Target, a cyclophilin-like domain-containing protein from Enterococcus rotai: MNGIIENKRFHIELTPNSATKKMREHLPLNIRMADLNGNEKYAYLLEHLPTQREQVRRIEKGDVMLFGSNCLVIFYQTFSTNYSYTKIGKIKEVEQLDFMLETDAVNVLLTP
Starting binder, a nanobody, numbered sequentially like the target: QVQLVESGGGLVQAGGTLKLSCAASGSISSLNLMAWYRQAPGKQRELVASITSRDKTLYADSVKGRFTISKDNAENTLYLRMNSLKPEDTAVYYCKAAKKESYAIDEYWGQGTQVTVSS

Predicted structure:
């Protein structure tokens, strides 16, 4: 899956699961993601996705997760967590994510 | 559920100072983000400043060096000190909070307080 975040191009390796299968049916997605905690951007999707929630314990920079059934999350910091997520994917160009530290909201276009 | 009530808006001359307050109905130490937004007539709502639970701040470029966001966990209140006010700062100012629950991120907004800066 490909992404443009503001004006930067990213490649996203999708986790094979029912959530990512369903999400691909809704591509392209054009969403505005808000900041939380200074470590993640989130947006609510129009559609709920199938969930396979698991305790990941550790978030890695570049992780893409589903929180609940309709909250897409992009993490731009590494940290430990007790929250459960459905895995969506991983951004390859993790070194290019640091601009998110200095922004409130970002526009994200997700494409096949 | 968190209720947010802004106060401290009003009319002030250019170059003046104003301090906005946002009182929360519960503990603000558990909130993941608090922020001030503003909306001028005919414009989109924009971020002014934000502060995380770990005191990381972010400011819009248009207010850097003039505005200071802070919070008081004991009083459950968010503040915005606005110095060197300009007519361009005229807007309704809104308090926002966000809280991460078990499987949702809840957002809370205040009703807004009017700030009017005369030339």
């Amino acid at each position: 899956m490909n992404g443009i975040i503001e004006n930067k191009r990213f490649h996203i390796e999708l986790t094979p699961n029912s959530a990512t299968k369903k999400m691909r049916e809704h591509l392209p997605l054009n969403i505005r993601m808000a900041d939380l905690n200074g470590n993640e951007k989130y947006a609510y999707l129009l559609e709920h996705l199938p969930t396979q929630r698991e305790q990941v314990r550790r978030i890695e920079k570049g992780d893409v997760m589903l929180f609940g059934s309709n909250c897409l999350v992009i993490f731009y910091q590494t940290f430990s967590t007790n929250y459960s997520y459905t895995k969506i994917g991983k951004i390859k160009e993790v070194e290019q994510l640091d601009f998110m530290l200095e922004t409130d909201a970002v526009n994200v276009l997700l494409t096949p | 559920q968190v209720q947010l009530v802004e106060s401290g808006g009003g009319l002030v001359q250019a170059g003046g100072t104003l301090k906005l307050s946002c009182a929360a109905s519960g503990s603000i130490s558990s909130l993941n983000l608090m922020a001030w937004y503003r909306q001028a007539p005919g414009k989109q709502r924009e971020l002014v400043a934000s502060i995380t639970s770990r005191d990381k701040t972010l400011y819009a470029d248009s207010v850097k060096g003039r505005f200071t966001i802070s919070k008081d966990n004991a009083e459950n209140t968010l503040y915005l000190r606005m110095n060197s006010l300009k007519p361009e700062d005229t807007a309704v100012y809104y308090c926002k909070a966000a809280k991460k629950e078990s499987y949702a991120i809840d957002e809370y907004w205040g009703q807004g307080t009017q700030v009017t800066v005369s030339s």
Everything said here about structure and binding comes from computational prediction, not from measurement.

### Step 1: Thr52Glu/Ser102Phe

Problem: In CDR2, Thr52 lies against the target's Asn37. In CDR3, Ser102 only grazes the target's Phe67 and Tyr83. What happens when the first becomes acidic and the second large and aromatic?

Solution: Predicted affinity falls sharply, and the starting design remains the baseline. The model no longer places either residue with confidence, so there are no new contacts to read. Added charge at 52 or added bulk at 102 may be disruptive; the pair doesn't say which.

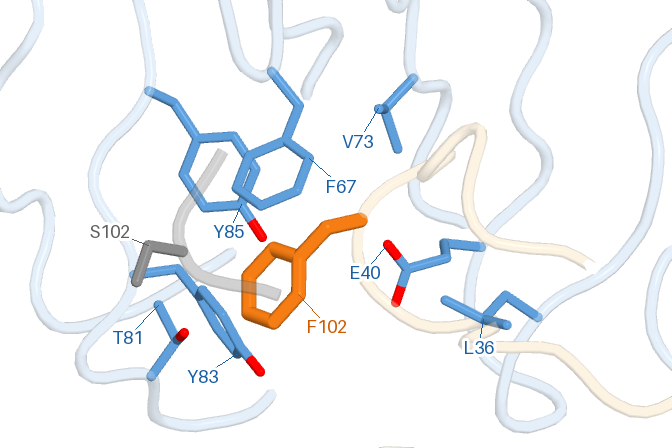
Ser102Phe, with the old side chain gray, the new one orange and target residues including Phe67 and Tyr83 blue; the variant is laid onto the earlier design's pose. Here and below, any dashes link polar atoms that lie close in one sampled model; the text counts only contacts that most of the models share.

### Step 2: Ser102Glu/Tyr103Glu

Problem: Ser102 and Tyr103 are neighbors in CDR3, and both touch the target only lightly: Ser102 at Phe67 and Tyr83, Tyr103 at Phe67 and Gly68. What do two negative charges do here?

Solution: The modelled interface improves, and both swaps enter the baseline. Glu103 now rests against the target's Arg53 and forms a salt bridge with it, while Glu102 still makes only marginal contact. Opposite charges attract, which probably helps at 103, though the two swaps are not separated.

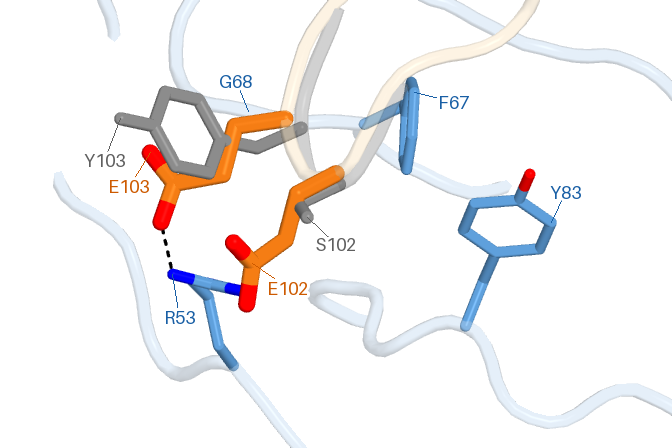
Ser102Glu and Tyr103Glu near the target's Arg53, Phe67, Gly68 and Tyr83.

### Step 3: Asn32Leu/Thr52His

Problem: Asn32, in CDR1, sits against the target's Leu36 and Asn37 and hydrogen-bonds to Asn37. Thr52 touches Asn37 too. Can a greasy residue and an aromatic one do these jobs?

Solution: This pair is predicted to diminish binding, so the baseline stands. Leu32 keeps the packing but loses the hydrogen bond. His52 gains one to the target's Asp35 and also reaches Gly38, and the binder's Ser53 picks up a bond to Asn37. Leucine's nonpolar side chain cannot hydrogen-bond, which may be part of the cost.

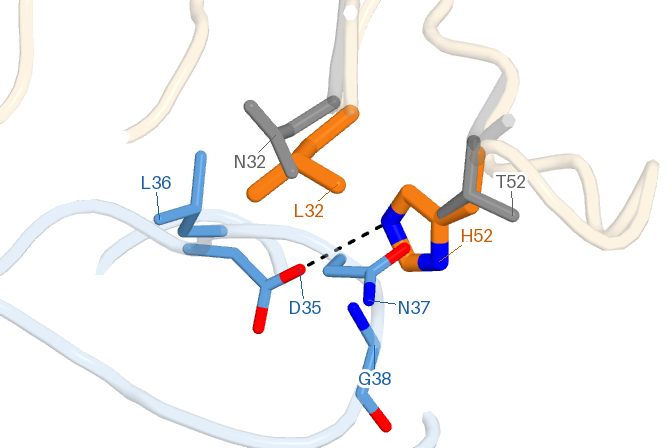
Asn32Leu and Thr52His near the target's Asp35, Leu36, Asn37 and Gly38.

### Step 4: Leu58Asn/Lys100Phe

Problem: Leu58, in CDR2, packs against the target's Glu102, Thr103 and Asp104. Lys100, in CDR3, touches Leu36, Phe67 and Tyr83, forms a salt bridge with Glu40, and hydrogen-bonds to Tyr85 and, through its own backbone, to Tyr83. What if the greasy residue turns polar and the charged one aromatic?

Solution: The swaps are predicted to be severely damaging and are dropped. Neither new residue is placed reliably. Phenylalanine carries no charge to pair with Glu40, a likely loss, but Leu58Asn may contribute as well.

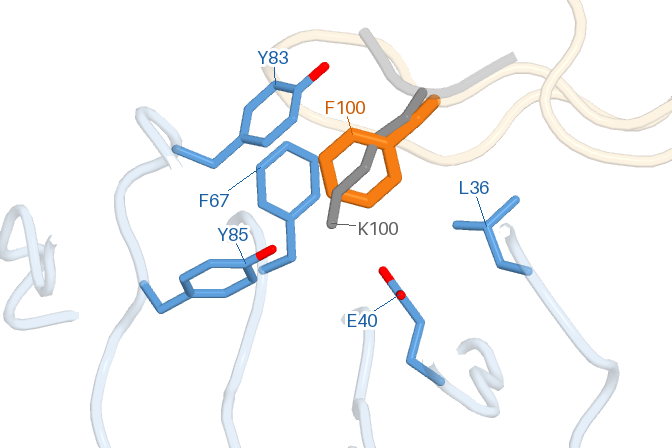
Lys100Phe near the target's Leu36, Glu40, Phe67, Tyr83 and Tyr85.

### Step 5: Lys56Arg/Ala104Pro

Problem: Lys56, in CDR2, hydrogen-bonds to the backbone of the target's Leu101. Ala104, in CDR3, brushes Tyr44 and Phe67. Does a positive charge suffice at 56, and does proline fit at 104?

Solution: Predicted affinity is far lower, and the baseline is unchanged. The model is unsure where both residues go. Since arginine keeps the positive charge, proline's rigidity is one plausible culprit, but nothing here isolates it.

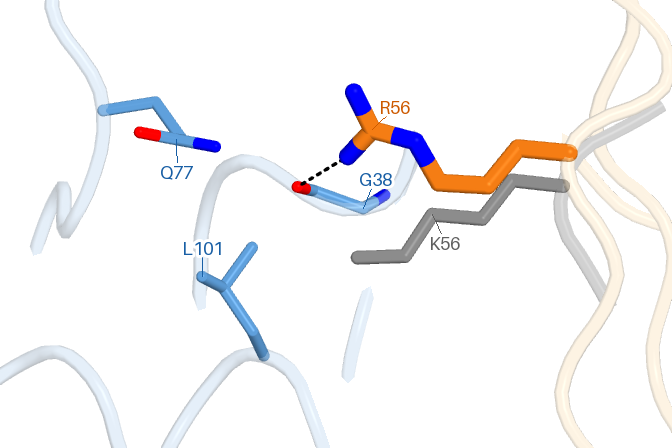
Lys56Arg near the target's Gly38, Gln77 and Leu101.

### Step 6: Ala98Met/Glu101Val

Problem: Two CDR3 residues sit at the margins of the interface: Ala98 beside the target's Leu36 and Tyr42, Glu101 beside Phe67 and Tyr83. Would more greasy surface help?

Solution: The modelled interface deteriorates badly, and neither swap is kept. Yet Met98 packs more fully on Leu36 and Tyr42, and Val101 touches what Glu101 touched. The contacts don't explain the drop; the lost negative charge at 101 is one possibility.

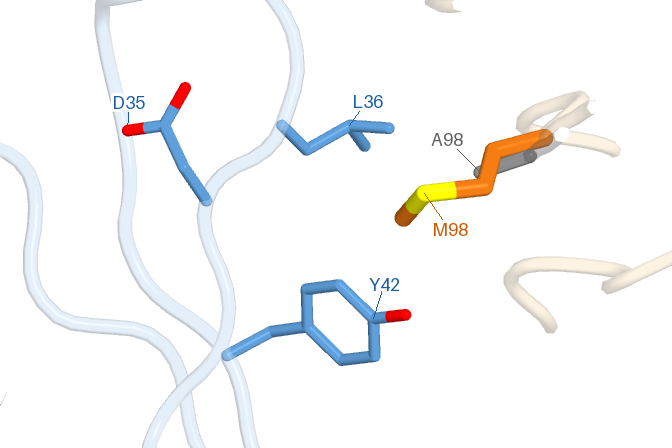
Ala98Met near the target's Asp35, Leu36 and Tyr42.

### Step 7: Leu33Gly/Lys96Arg

Problem: Leu33, in CDR1, grazes the target's Asp35 and Leu36. Lys96, at the start of CDR3, grazes Ala34 and Tyr42. What follows from removing one side chain and exchanging the other for a different positive one?

Solution: The pair is predicted to boost binding strongly, and both swaps join the baseline. Arg96 hydrogen-bonds to the target's Tyr42, while Gly33 barely reaches Asn37. Elsewhere, the binder's Tyr37 now packs on Asp104 and Ser53 makes two hydrogen bonds to Asn37, one through its backbone. Asn32 loses its hydrogen bond, and Leu58 its contact with Asp104. The smaller glycine may let the binder settle closer, but the swaps come as a pair.

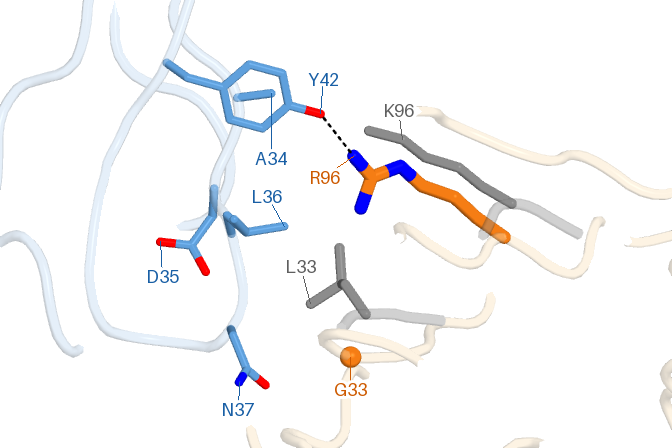
Leu33Gly and Lys96Arg near the target's Ala34, Asp35, Leu36, Asn37 and Tyr42.

### Step 8: Leu58Tyr/Glu102Gln

Problem: Leu58 now packs on the target's Glu102 and Thr103. The binder's own Glu102 skims Phe67 and Tyr83. Can tyrosine do leucine's work, and does the charge at 102 matter?

Solution: Predicted affinity drops steeply, so the baseline holds. Tyr58 packs on Thr103 and Asp104 instead, and Gln102 touches what Glu102 did. Asn32 gains two hydrogen bonds to Asn37 and Ser50 one to Asp104, but Tyr37 loses its hold on Asp104 and Ser53 its backbone bond. Tyrosine's greater size may force this rearrangement.

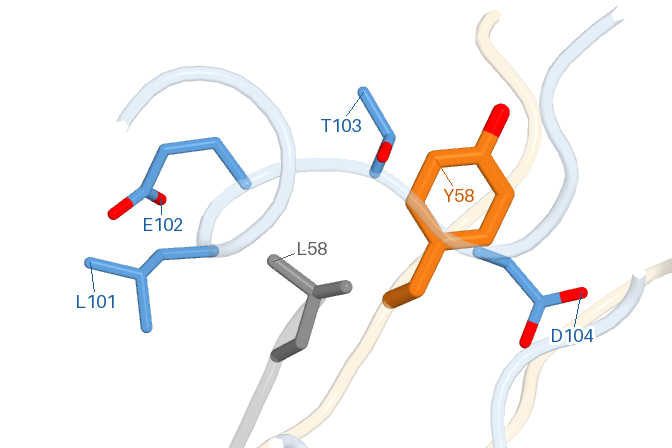
Leu58Tyr near the target's Leu101, Glu102, Thr103 and Asp104.

### Step 9: Asp55Gly/Glu103Tyr

Problem: Asp55, in CDR2, has no steady contact with the target. Glu103 holds the target's Arg53 by packing and a salt bridge. What if the first loses its side chain and the second returns to tyrosine?

Solution: The pair is predicted to be tolerated: affinity hardly moves, and the baseline is kept. Tyr103 still packs on Arg53 without the salt bridge, and Gly55 touches nothing. Aromatic packing may make up for the missing charge.

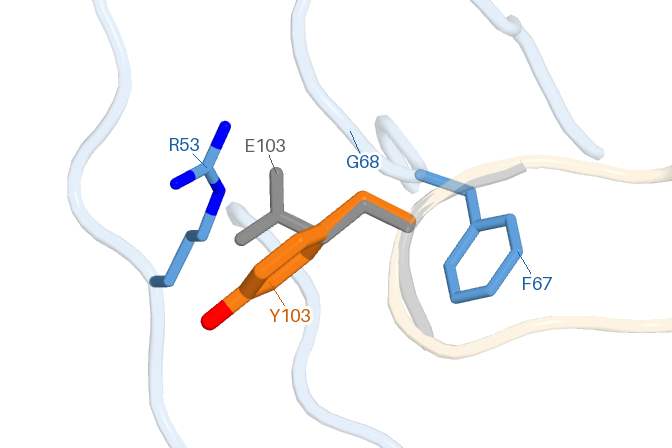
Glu103Tyr near the target's Arg53, Phe67 and Gly68.

### Step 10: Arg54Ser/Arg96Lys

Problem: Arg54, in CDR2, hydrogen-bonds to Asn39 and to the backbone of Asn37 on the target. Arg96 hydrogen-bonds to Tyr42. Are two arginines needed, or will a short polar residue and a lysine do?

Solution: Predicted affinity falls by a wide margin, and both arginines stay. Ser54 reaches nothing steadily, and Lys96 only skims Ala34 and Tyr42. Asn32 gains a backbone bond to Asn37, while Tyr37 no longer packs on Asp104. Serine is probably too short to replace arginine at 54.

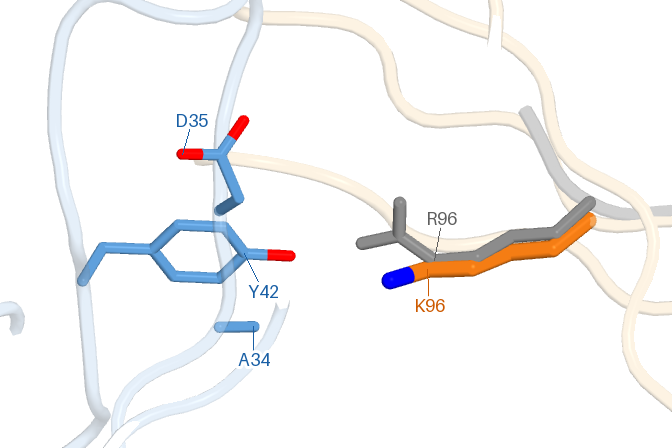
Arg96Lys near the target's Ala34, Asp35 and Tyr42.

### Step 11: Lys100Arg/Ile105Val

Problem: Lys100 keeps its salt bridge with Glu40 and its contacts with Leu36, Phe67, Tyr83 and Tyr85. Ile105, also in CDR3, packs on Leu36, Tyr42 and Phe67, and its backbone bonds to Tyr44. How much do such conservative swaps change?

Solution: A great deal: they are predicted to be highly damaging, and the baseline survives. Yet every one of those contacts persists in the model, so the contacts offer no explanation. Valine's smaller size may leave the greasy surface less well filled.

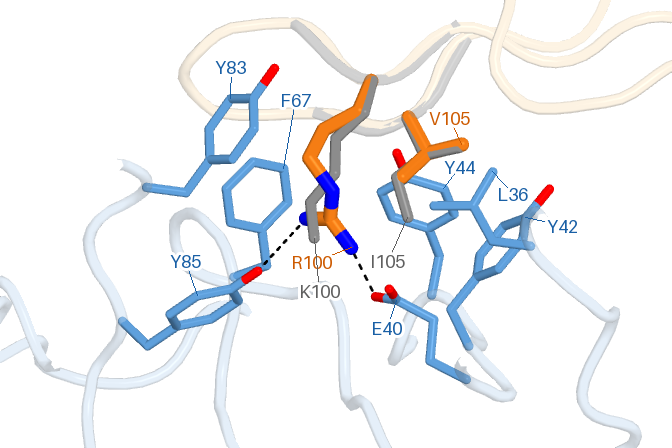
Lys100Arg and Ile105Val near target residues including Leu36, Glu40, Phe67 and Tyr85.

### Step 12: Leu58His/Glu101Leu

Problem: Leu58 lies on the target's Glu102 and Thr103, and Glu101 skirts Phe67 and Tyr83. What does a polar ring at 58 do, alongside a greasy residue at 101?

Solution: The modelled interface is much weaker, and the swaps are discarded. His58 still packs on Glu102 but lets go of Thr103; Leu101's light contacts match those of Glu101. Histidine is more polar than leucine, which may suit this packing spot less, though the lost charge at 101 could matter too.

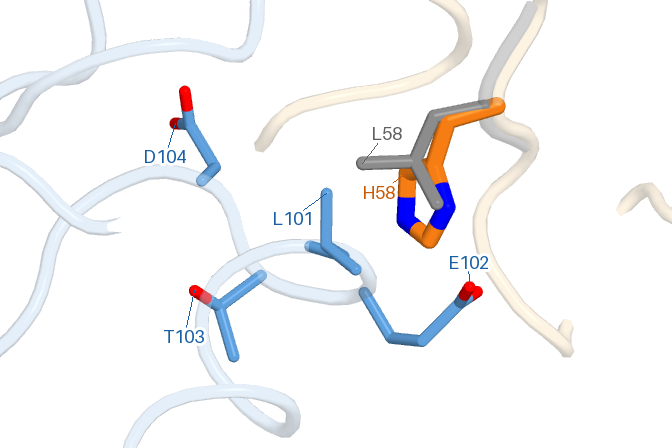
Leu58His near the target's Leu101, Glu102, Thr103 and Asp104.

### Step 13: Ser53Arg/Glu102Tyr

Problem: The binder's Ser53, in CDR2, makes two hydrogen bonds to the target's Asn37, and its Glu102 brushes Phe67 and Tyr83. Would two larger residues hold more?

Solution: Predicted affinity is drastically lower, and the baseline is retained. The binder's new Arg53 has no steady contact, and Tyr102 adds only a slight touch on the target's Arg53. Asn32 regains a bond to Asn37, but Arg54 loses Asn39 and Tyr37 its packing on Asp104. Arginine's bulk is a likely problem at 53.

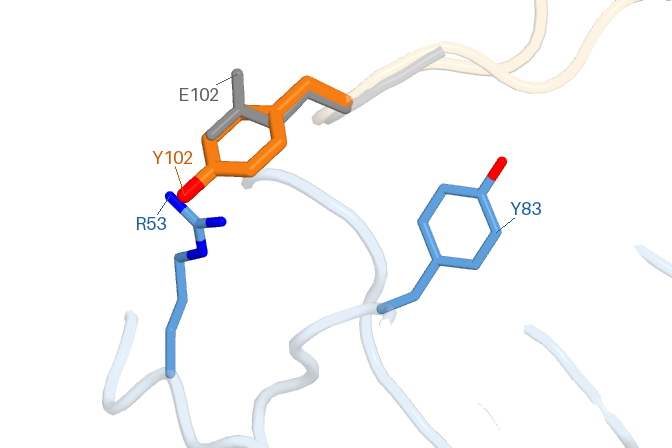
Glu102Tyr near the target's Arg53 and Tyr83.

### Step 14: Arg54Tyr/Ala98Tyr

Problem: Arg54 bonds to Asn39 and the backbone of Asn37. Ala98 barely meets Leu36. Can tyrosine serve at both places?

Solution: The pair is predicted to be very damaging and goes no further. Tyr54 keeps the bond to Asn37's backbone and packs on that residue, but loses Asn39. Tyr98 packs on Leu36 and Leu58 on Asp104, while Asn32, Tyr37 and Arg96 lose contacts with Asn37, Asp104 and Tyr42 respectively. Tyrosine's size at 98 may push neighbors out of place.

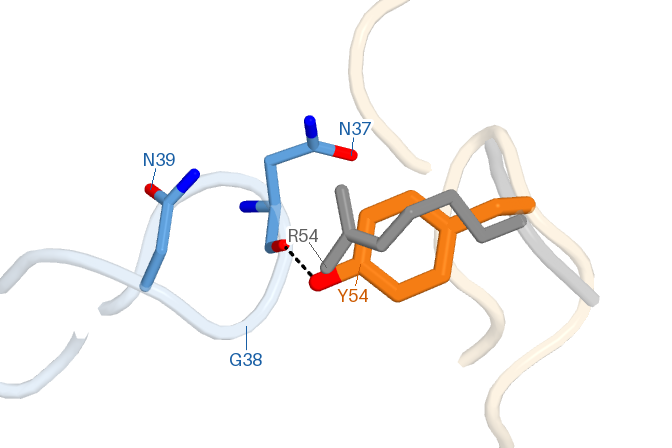
Arg54Tyr near the target's Asn37, Gly38 and Asn39.

### Step 15: Lys100Phe/Ile105Phe

Problem: Lys100 combines a salt bridge to Glu40 with packing on Leu36, Phe67 and Tyr83; Ile105 packs on Leu36, Tyr42 and Phe67. With so many aromatics on the target, would two more on the binder fit?

Solution: Predicted affinity plunges, and the baseline remains in place. The model gives no trustworthy position for either phenylalanine. Losing the charge opposite Glu40 probably hurts, and the extra bulk at 105 may too.

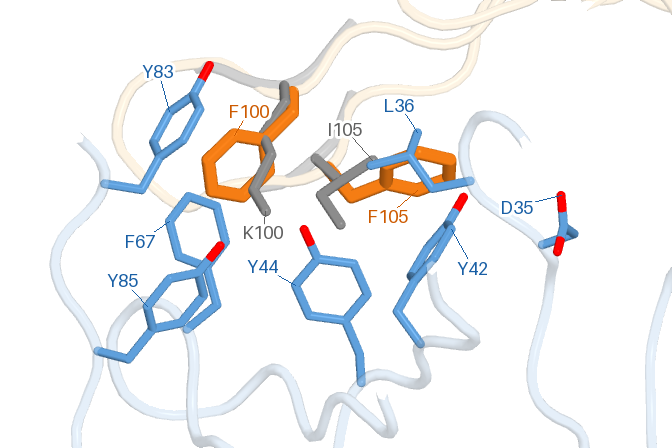
Lys100Phe and Ile105Phe near target residues including Leu36, Tyr42, Phe67 and Tyr83; the variant is laid onto the earlier design's pose.

### Step 16: Ser53Thr/Lys100Trp

Problem: Ser53 bonds twice to Asn37, and Lys100 bridges to Glu40. What do a slightly larger hydroxyl residue and a large aromatic one bring?

Solution: Binding is predicted to suffer heavily, so neither swap is adopted. Both residues lack a dependable placement. Tryptophan, like phenylalanine, has no charge to offer Glu40, the likelier cause, although Ser53Thr is not cleared.

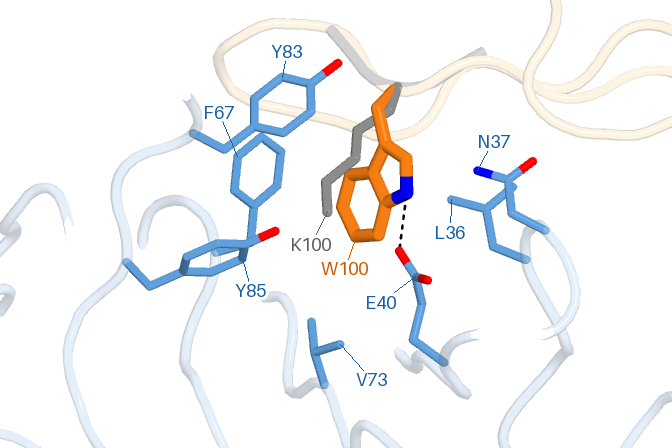
Lys100Trp near target residues including Leu36, Glu40, Phe67 and Tyr83.

### Step 17: Ser53Asp/Glu107Gly

Problem: Ser53 holds Asn37, and Glu107, late in CDR3, hydrogen-bonds to the target's Tyr42. What if 53 gains a charge and 107 loses its side chain?

Solution: The modelled interface collapses in rank, and the baseline carries on. Neither residue can be placed with confidence. Glycine has no side chain with which to hold Tyr42, a probable loss, but the charge at 53 may also count.

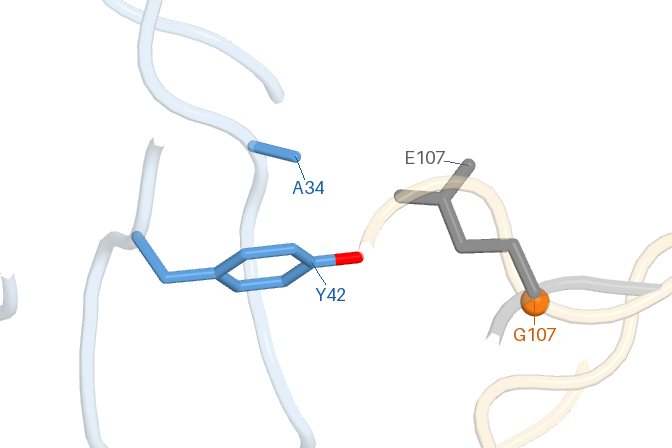
Glu107Gly near the target's Ala34 and Tyr42; the variant is laid onto the earlier design's pose.

### Step 18: Arg54Pro/Ala104Ser

Problem: Arg54 bonds to Asn39 and Asn37's backbone, while Ala104 lightly touches Tyr44 and Phe67. Can proline and serine stand in?

Solution: Predicted affinity is far below the baseline, which stays as it is. The binder shifts on the target: Pro54 has no steady contact, and Ser53 loses both bonds to Asn37. Ser104 keeps Ala104's light touch. Proline cannot supply arginine's charged, polar reach, a likely reason.

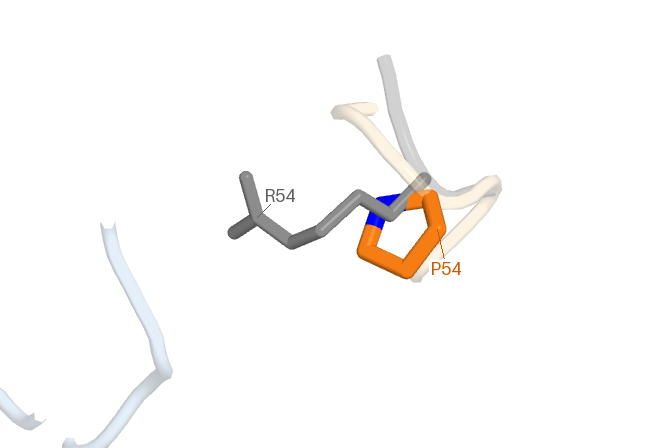
Arg54Pro, with the old binder laid onto the new pose; no target residue is close enough to be drawn.

### The overall best

The best design is the one from step 7, carrying Leu33Gly, Lys96Arg, Ser102Glu and Tyr103Glu. Its predicted affinity is far higher than the starting design's, with a confidently modelled interface.

Final binder: QVQLVESGGGLVQAGGTLKLSCAASGSISSLNGMAWYRQAPGKQRELVASITSRDKTLYADSVKGRFTISKDNAENTLYLRMNSLKPEDTAVYYCRAAKKEEEAIDEYWGQGTQVTVSS

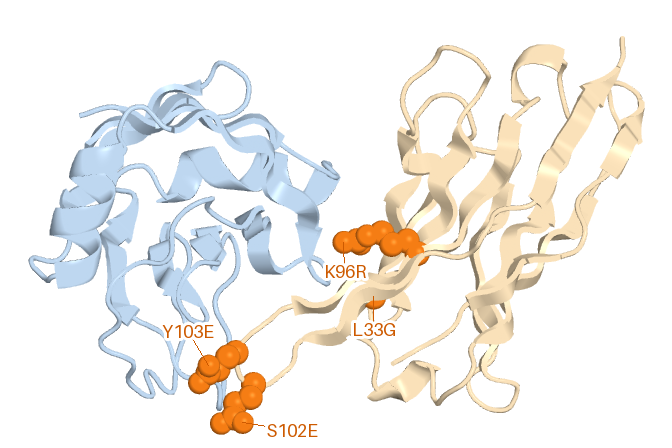
The whole final complex, with the target pale blue, the binder pale orange and the side chains that differ from the start as orange spheres.

### What this target wants from a binder

The predictions favor a CDR3 that mixes charge with grease. Position 100 wants lysine, facing Glu40 among Leu36, Phe67 and Tyr83: phenylalanine, tryptophan and even arginine all appear in failing pairs. Position 105 favors isoleucine over valine or phenylalanine. Arginine at 96 and glutamate at 107 both hold Tyr42, and 103 accepts glutamate or tyrosine against the target's Arg53.

In CDR2, serine at 53 and arginine at 54 hold the loop around Asn37 and Asn39, and no replacement tried at either keeps the predicted affinity. Leucine at 58 suits the patch at Glu102 and Thr103 better than asparagine, tyrosine or histidine seem to. Asparagine at 32 and threonine at 52 fit against Asn37.

What to avoid, on these predictions, is bulk at 98, loss of the glutamate at 101, and proline at 54 or 104. Added contacts alone are a poor guide, since several losing designs gain some. Because every step pairs two swaps, the blame for any single one remains provisional.